# A nanobody against CutA, side chain by side chain

The starting design is a nanobody (VHH) set against the divalent-cation tolerance protein CutA from an unclassified Thermococcus. Its CDR1 and CDR2 loops meet target helices, while CDR3 lies along loops and strands. Every structure and change in binding here is computed, not measured.

Target sequence: MEAVLVYTTFPDWESAKKIAREILERKLAVCANMREHEALYWWEDEIKEEKEVGVFFKTEVSKWKDLRNALLELHPYETPMISRIDLDKLNREYSEWMARVLFG

Starting nanobody: QVQLVESGGGLVQAGGSLRLSCAASRRVGISYDMAWFRQAPGKEREFVAKIRGINDSTTYGDSVKGRFTISRDNAEYLVYLQMDSLKPEDTAVYYCAAIKLLIPGVSGGEKYYWGQGTQVTVSS

The two are predicted to dock like this:
């Protein structure tokens, strides 16, 4: 079992929460950790500042392609960033719980 | 990349009703806001109604409030505009739009996908 995090951002709490719930209901991830943050980004030759909600999904590598595709289907952004972060090690009891939720 | 086709336009007498439909080439549920705009000859395109994908909340232009209702079907492929108490000034081409946010723009940046339009003519 190879645990990964999948990270993406949303424009507000409403979209983050609703889409995260859908992802968990499809058994594509076991957990979604959500945080509001300030984003600085280039737009039309200016640096803009906005608030976003970032979401880390906890899942297993075999779920990555389906999770990415579901996020692309549901995402309010036209071109969202969706990235996978591989985890080197995970404590055994948590790993076993993840496997029961995703595969059990 | 969503394609939209409007239908249901036509000629109707003042005081009458008409229902427009917008058929989407893919599900337009949570990931799109959906809207109707209209354009009368020689005028700028005017906002009519919007329904938010995330929560189905609706907003309306001042000139149609209380007379028009936007809704969508449960399968999320159709968006409707119910137009009641029609007036001659409602005569226009009506356009359906699907709206997403541009990236990285969280505010002020929207991507519009437009339909071809359907003519509504309201006679006295």
């Amino acid at each position: 079992m190879e645990a990964v995090l999948v990270y993406t951002t949303f424009p507000d709490w409403e979209s983050a929460k609703k889409i995260a719930r859908e992802i968990l209901e499809r058994k594509l991830a076991v957990c979604a950790n959500m945080r509001e943050h300030e984003a600085l980004y280039w737009w039309e030759d200016e640096i803009k500042e906005e608030k976003e909600v970032g979401v880390f999904f906890k899942t297993e590598v075999s779920k990555w392609k389906d999770l990415r595709n579901a996020l692309l289907e549901l995402h309010p952004y036209e071109t969202p960033m969706i990235s996978r972060i591989d985890l080197d090690k995970l404590n055994r009891e948590y790993s076993e719980w993840m496997a029961r939720v995703l595969f059990g | 990349q969503v394609q939209l086709v409007e239908s249901g336009g036509g000629l109707v007498q003042a005081g009458g009703s008409l229902r427009l439909s917008c058929a989407a080439s893919r599900r337009v549920g949570i990931s799109y806001d959906m809207a109707w705009f209209r354009q009368a000859p020689g005028k700028e395109r005017e906002f009519v109604a919007k329904i938010r994908g995330i929560n189905d909340s609706t907003t309306y232009g001042d000139s149609v409030k209380g007379r028009f209702t936007i809704s969508r079907d449960n399968a999320e492929y159709l968006v409707y505009l119910q137009m009641d108490s029609l007036k001659p000034e409602d005569t226009a081409v009506y356009y359906c739009a699907a709206i997403k946010l541009l990236i990285p723009g969280v505010s002020g940046g929207e991507k519009y996908y437009w339909g071809q339009g359907t003519q509504v003519t309201v006679s006295s």

Numbering runs sequentially along each chain, with no antibody scheme, and residues are the nanobody's unless assigned to the target.

In CDR1, Ile30 and Ser31 touch target Leu74. In CDR2, Ile54 rests against target Glu14, Ser15 and Lys18. In CDR3, Leu101 pairs its backbone with target Pro76 and Glu78, and Ser107 hydrogen-bonds to target Glu50. Each variant is made from, and compared with, the incumbent, the best design so far.

## CDR3 and the target's strands

Problem: Is predicted binding preserved, improved or reduced following Pro104His?

Solution: Improved, and this variant becomes the incumbent. Proline only grazes target Tyr41, whereas histidine lies against it and hydrogen-bonds to target Glu52. A ring bearing polar nitrogens seems to suit this aromatic and acidic patch. Leu102 also gains a backbone bond to target Thr79.

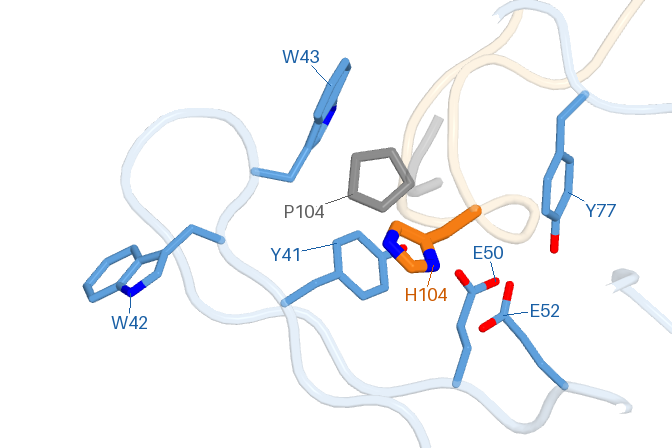
Pro104His near target Tyr41 and Glu52, with the old side chain gray, the new one orange and target residues blue. In every panel, a dashed line is a polar contact in that particular model; some don't hold up in repeat predictions, and the text doesn't count them.

Problem: What verdict would you give Arg26His + Lys100Phe + Val106Lys?

Solution: Strongly unfavourable; predicted binding falls, and no reliable pose emerges. Lys100 hydrogen-bonds to the backbone of target His75 and Tyr77, which a phenyl ring cannot do. That is a plausible cause, though the three substitutions cannot be separated.

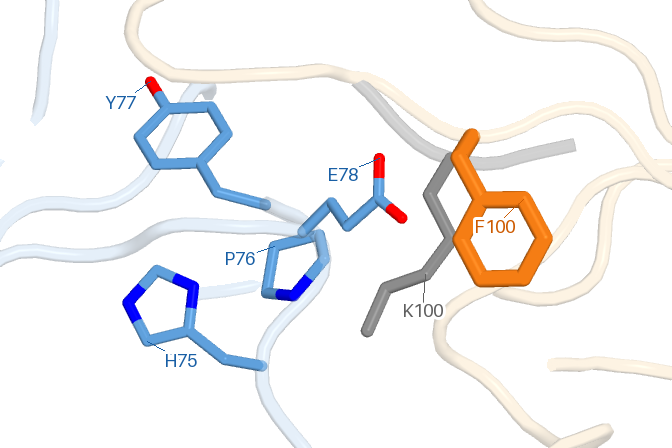
Lys100Phe beside target His75, Pro76, Tyr77 and Glu78.

Problem: Can Gly109Ser be regarded as beneficial for engaging the target?

Solution: No, it is predicted to be detrimental. Serine makes fuller contact with target Trp43, but Ser107 and Gly108 lose their backbone bonds to target Glu50 and Tyr41. Glycine's flexibility may let this stretch settle against the strands.

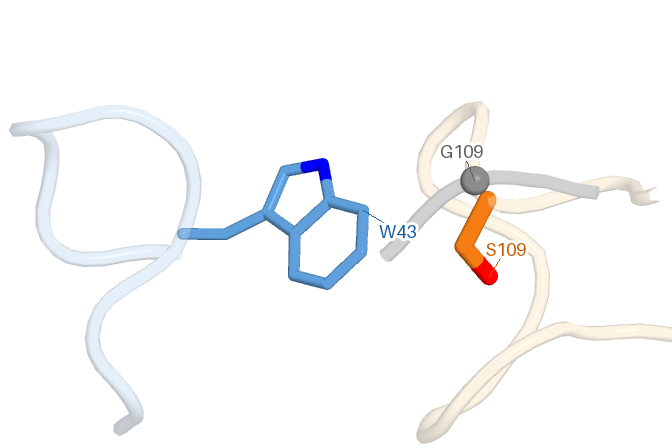
Gly109Ser beside target Trp43.

Problem: Does Ile103Val preserve, improve or reduce binding?

Solution: Predicted binding is preserved, and the incumbent stays. Both branched, nonpolar side chains touch target Trp43 and Thr79, so isoleucine's extra carbon appears dispensable.

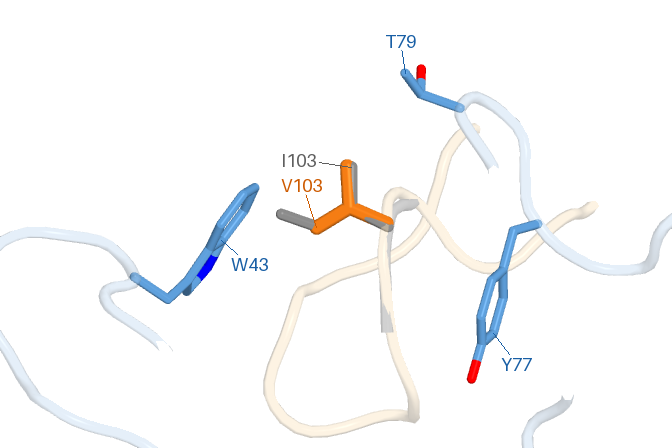
Ile103Val near target Trp43 and Thr79.

Problem: What is your verdict on His104Pro + Val106Ser?

Solution: Unfavourable; modelled binding goes down. Restoring proline gives up the hydrogen bond to target Glu52, and position 106 loses its backbone bond to target Glu50. This fits histidine's earlier advantage, although serine may share the blame.

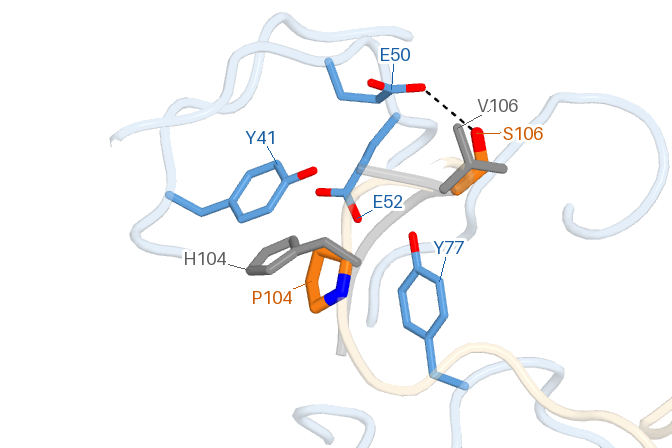
His104Pro + Val106Ser near target Tyr41, Glu50 and Glu52.

Problem: Is Ser107Thr beneficial?

Solution: No, it is predicted to be inconsequential, and the incumbent stands. Threonine keeps serine's contacts with target Lys48 and Glu50 and adds hydrogen bonds to target Tyr41 and Glu50. The added bonds bring no evident benefit.

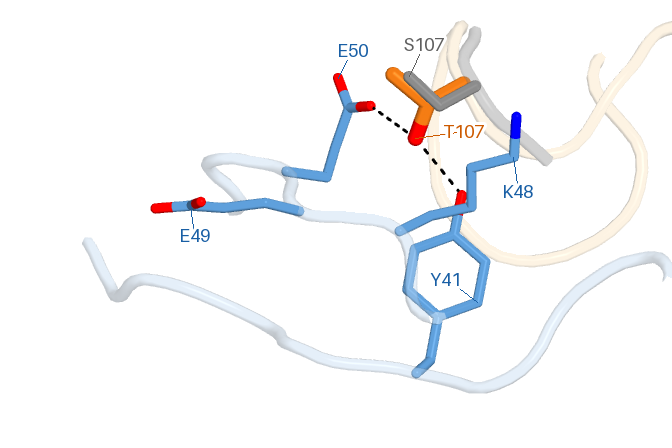
Ser107Thr among target Tyr41, Lys48 and Glu50.

## CDR1, CDR3 and the surface around target Leu74

Problem: Is binding preserved, improved or reduced following Ser31Gly + Gly105Ser?

Solution: Reduced, by prediction. Gly31 lacks the hydroxyl that bonds to the backbone of target Glu73. Ser105 keeps its backbone bond to target Tyr77 and adds contact with target Pro11 and Glu50, but Lys100 loses its own bond to that tyrosine. Either substitution could be responsible.

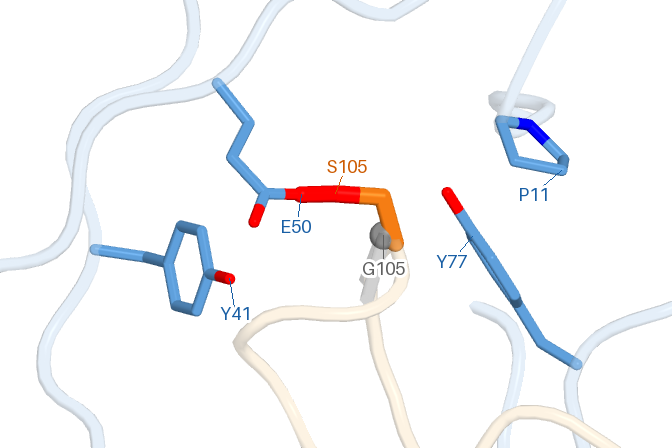
Gly105Ser among target Pro11, Glu50 and Tyr77.

Problem: What verdict does Arg26Gln + Leu101Lys deserve?

Solution: Unfavourable; computed binding goes down. Position 26 loses its faint contact with target Glu73, and His104 sits less snugly against target Glu52. Lys101 retains leucine's contacts, but placing a charge against the rings of target Pro11 and Tyr77 may be costly.

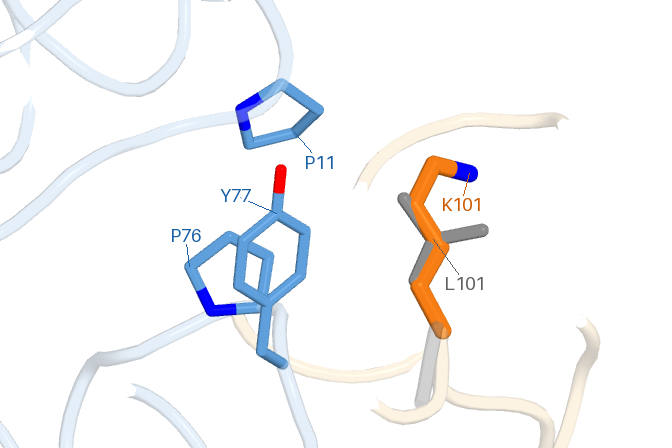
Leu101Lys beside target Pro11, Pro76 and Tyr77.

Problem: Can Lys100Tyr + Leu102Lys + Ser107Arg be considered beneficial?

Solution: No, it is predicted to be severely detrimental, with no dependable placement of the nanobody. The variant replaces the lysine that bonds to the target's backbone, charges the position touching target Trp43, and enlarges the one beside target Lys48. Any of these might disrupt CDR3.

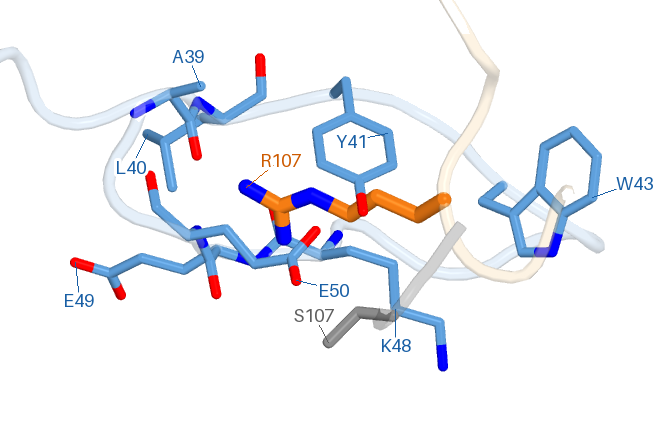
Ser107Arg, laid onto the incumbent's pose, near target Lys48 and Glu50.

Problem: Does Ile30Tyr + Ser107Thr + Gly108Ile preserve, improve or reduce binding?

Solution: Predicted binding improves, and all three substitutions enter the incumbent. Gly108 offers a backbone bond to target Tyr41, whereas isoleucine nestles against target Tyr41, Trp43 and Lys48. Tyr30 touches the target helices more lightly than Ile30, and Thr107 alone is neutral. The new nonpolar contact at 108 is therefore the likeliest contributor, though it is not isolated. Arg26 also gains a bond to the backbone of target Glu73.

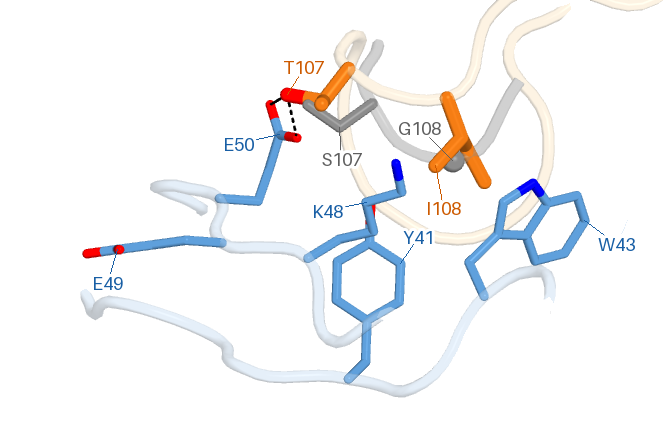
Ser107Thr + Gly108Ile near target Tyr41, Trp43, Lys48 and Glu50.

Problem: What verdict would you give Ser31Tyr + His104Val + Tyr113Arg?

Solution: Strongly unfavourable; predicted binding drops, and the pose becomes uncertain. The replaced side chains hydrogen-bond to target Glu73, Glu52 and Glu78, respectively. Valine cannot supply such a bond, and tyrosine may crowd position 31, but their separate effects are unknown.

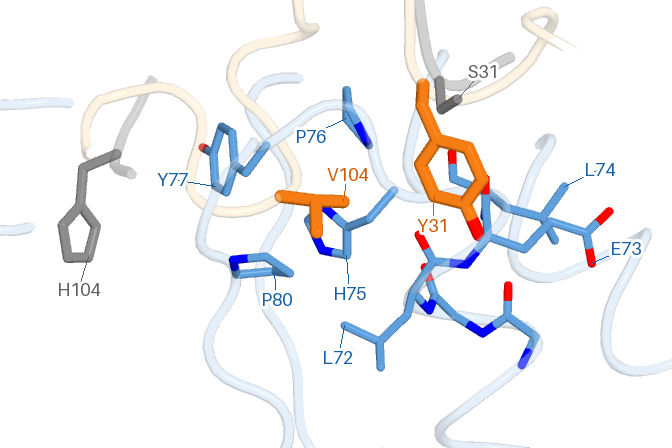
His104Val + Ser31Tyr, laid onto the incumbent's pose, with target Glu73, Leu74 and Tyr77.

Problem: Is Arg26Leu + His104Tyr + Val106Asn beneficial?

Solution: No, it is expected to be detrimental. Asn106 keeps the backbone bond to target Glu50, but Leu26 loses the bond to target Glu73. Tyr104 touches target Ala39, Tyr41 and Glu52 without histidine's hydrogen bonds, suggesting that ring contact alone is a poor substitute.

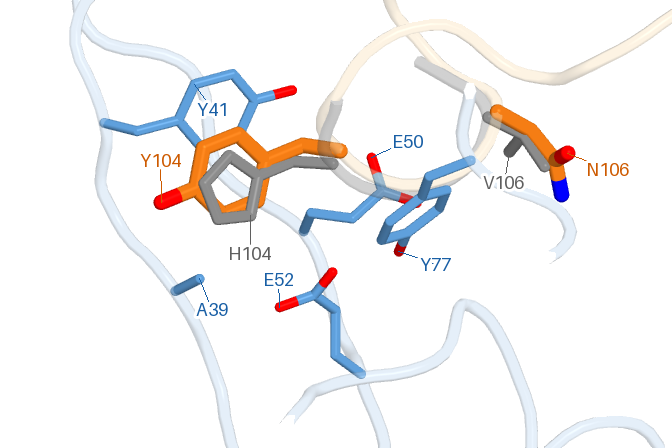
His104Tyr + Val106Asn near target Ala39, Tyr41, Glu50 and Glu52.

## CDR2's helix contact and the middle of CDR3

Problem: Is binding preserved, improved or reduced following Ile54His?

Solution: Greatly reduced in the prediction, which finds no convincing pose. Ile54 fits against target Glu14, Ser15 and Lys18, with a backbone bond to the lysine. Although those residues are polar, their carbon atoms offer a surface that probably suits isoleucine better than a flat, polar ring.

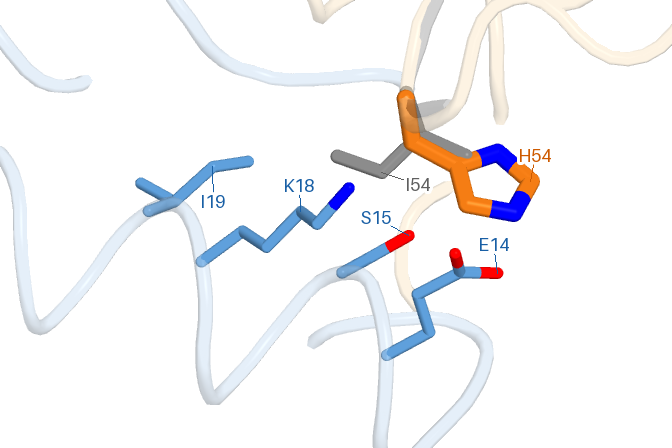
Ile54His, laid onto the incumbent's pose, beside target Glu14, Ser15 and Lys18.

Problem: What is your verdict on His104Phe + Gly105Thr + Ile108Gly?

Solution: Strongly unfavourable; modelled binding falls sharply. Phe104 still touches target Tyr41 and Glu52 but bonds to neither. Thr105 trades the bond to target Tyr77 for bonds to target Glu50, and Gly108 merely brushes the aromatic patch that isoleucine covers. These losses plausibly add up.

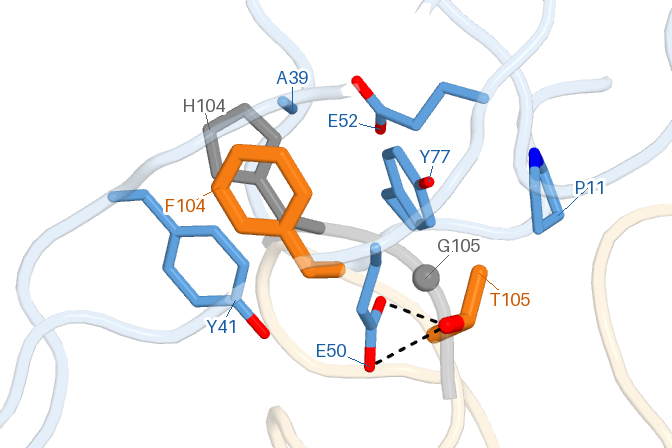
His104Phe + Gly105Thr near target Pro11, Tyr41, Glu50, Glu52 and Tyr77.

Problem: Can Ser31Met + Ile54Asn + Gly105Lys be regarded as beneficial?

Solution: No, it is predicted to be highly detrimental, and no trustworthy pose forms. Methionine removes the hydroxyl that reaches target Glu73, asparagine makes position 54 polar, and lysine adds bulk beside target Tyr77. The result echoes Ile54His, but cannot be pinned on one position.

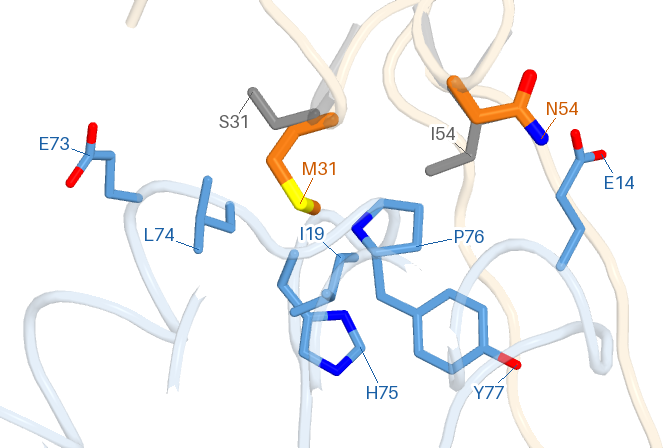
Ser31Met + Ile54Asn, laid onto the incumbent's pose, near target Glu14, Glu73 and Leu74.

Problem: Does Ile103Val + Val106Arg preserve, improve or reduce binding?

Solution: Predicted binding improves, and both substitutions are kept. Val103 still touches target Trp43 and Thr79, and Arg106 retains the backbone bond to target Glu50, so the contacts do not explain the gain. The earlier neutrality of Ile103Val points to arginine. Its charge may complement the acidic surroundings, though no salt bridge appears.

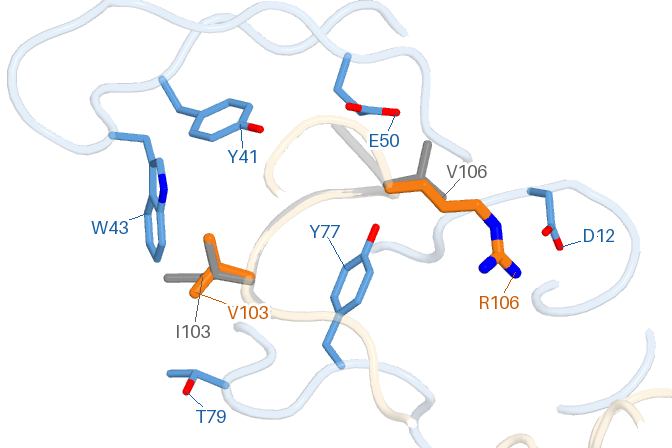
Ile103Val + Val106Arg near target Asp12, Trp43, Glu50 and Thr79.

## The whole interface

The best design carries Ile30Tyr + Ile103Val + Pro104His + Val106Arg + Ser107Thr + Gly108Ile. It is predicted to bind far better than the starting design, with moderate confidence in the modelled interface.

Final nanobody: QVQLVESGGGLVQAGGSLRLSCAASRRVGYSYDMAWFRQAPGKEREFVAKIRGINDSTTYGDSVKGRFTISRDNAEYLVYLQMDSLKPEDTAVYYCAAIKLLVHGRTIGEKYYWGQGTQVTVSS

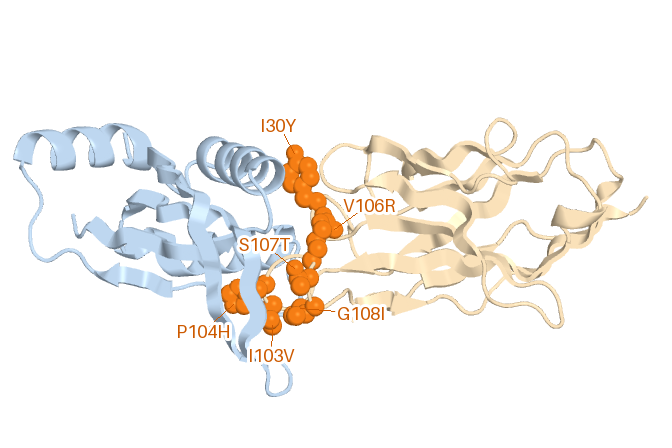
The final complex, with the target pale blue, the nanobody pale orange and the changed side chains as orange spheres.

The predictions favor a CDR3 whose backbone at 101 and 102 pairs with target residues 76 to 79, with nonpolar side chains at 101 to 103. They favor histidine at 104, bonding to target Glu52, and serine or threonine at 107, beside target Glu50. Isoleucine at 108, covering target Tyr41 and Trp43, and arginine at 106 look helpful, although neither is tested alone. Outside CDR3, they favor Ile54 against the target helix, with Ser31 and Arg26 reaching the backbone of target Glu73.

The clearest things to avoid are histidine at 54, proline at 104 and serine at 109. On the weaker evidence of combined substitutions, the predictions also disfavor aromatic replacements for Lys100 or His104, lysine at 101 or 102, and anything larger than glycine at 105.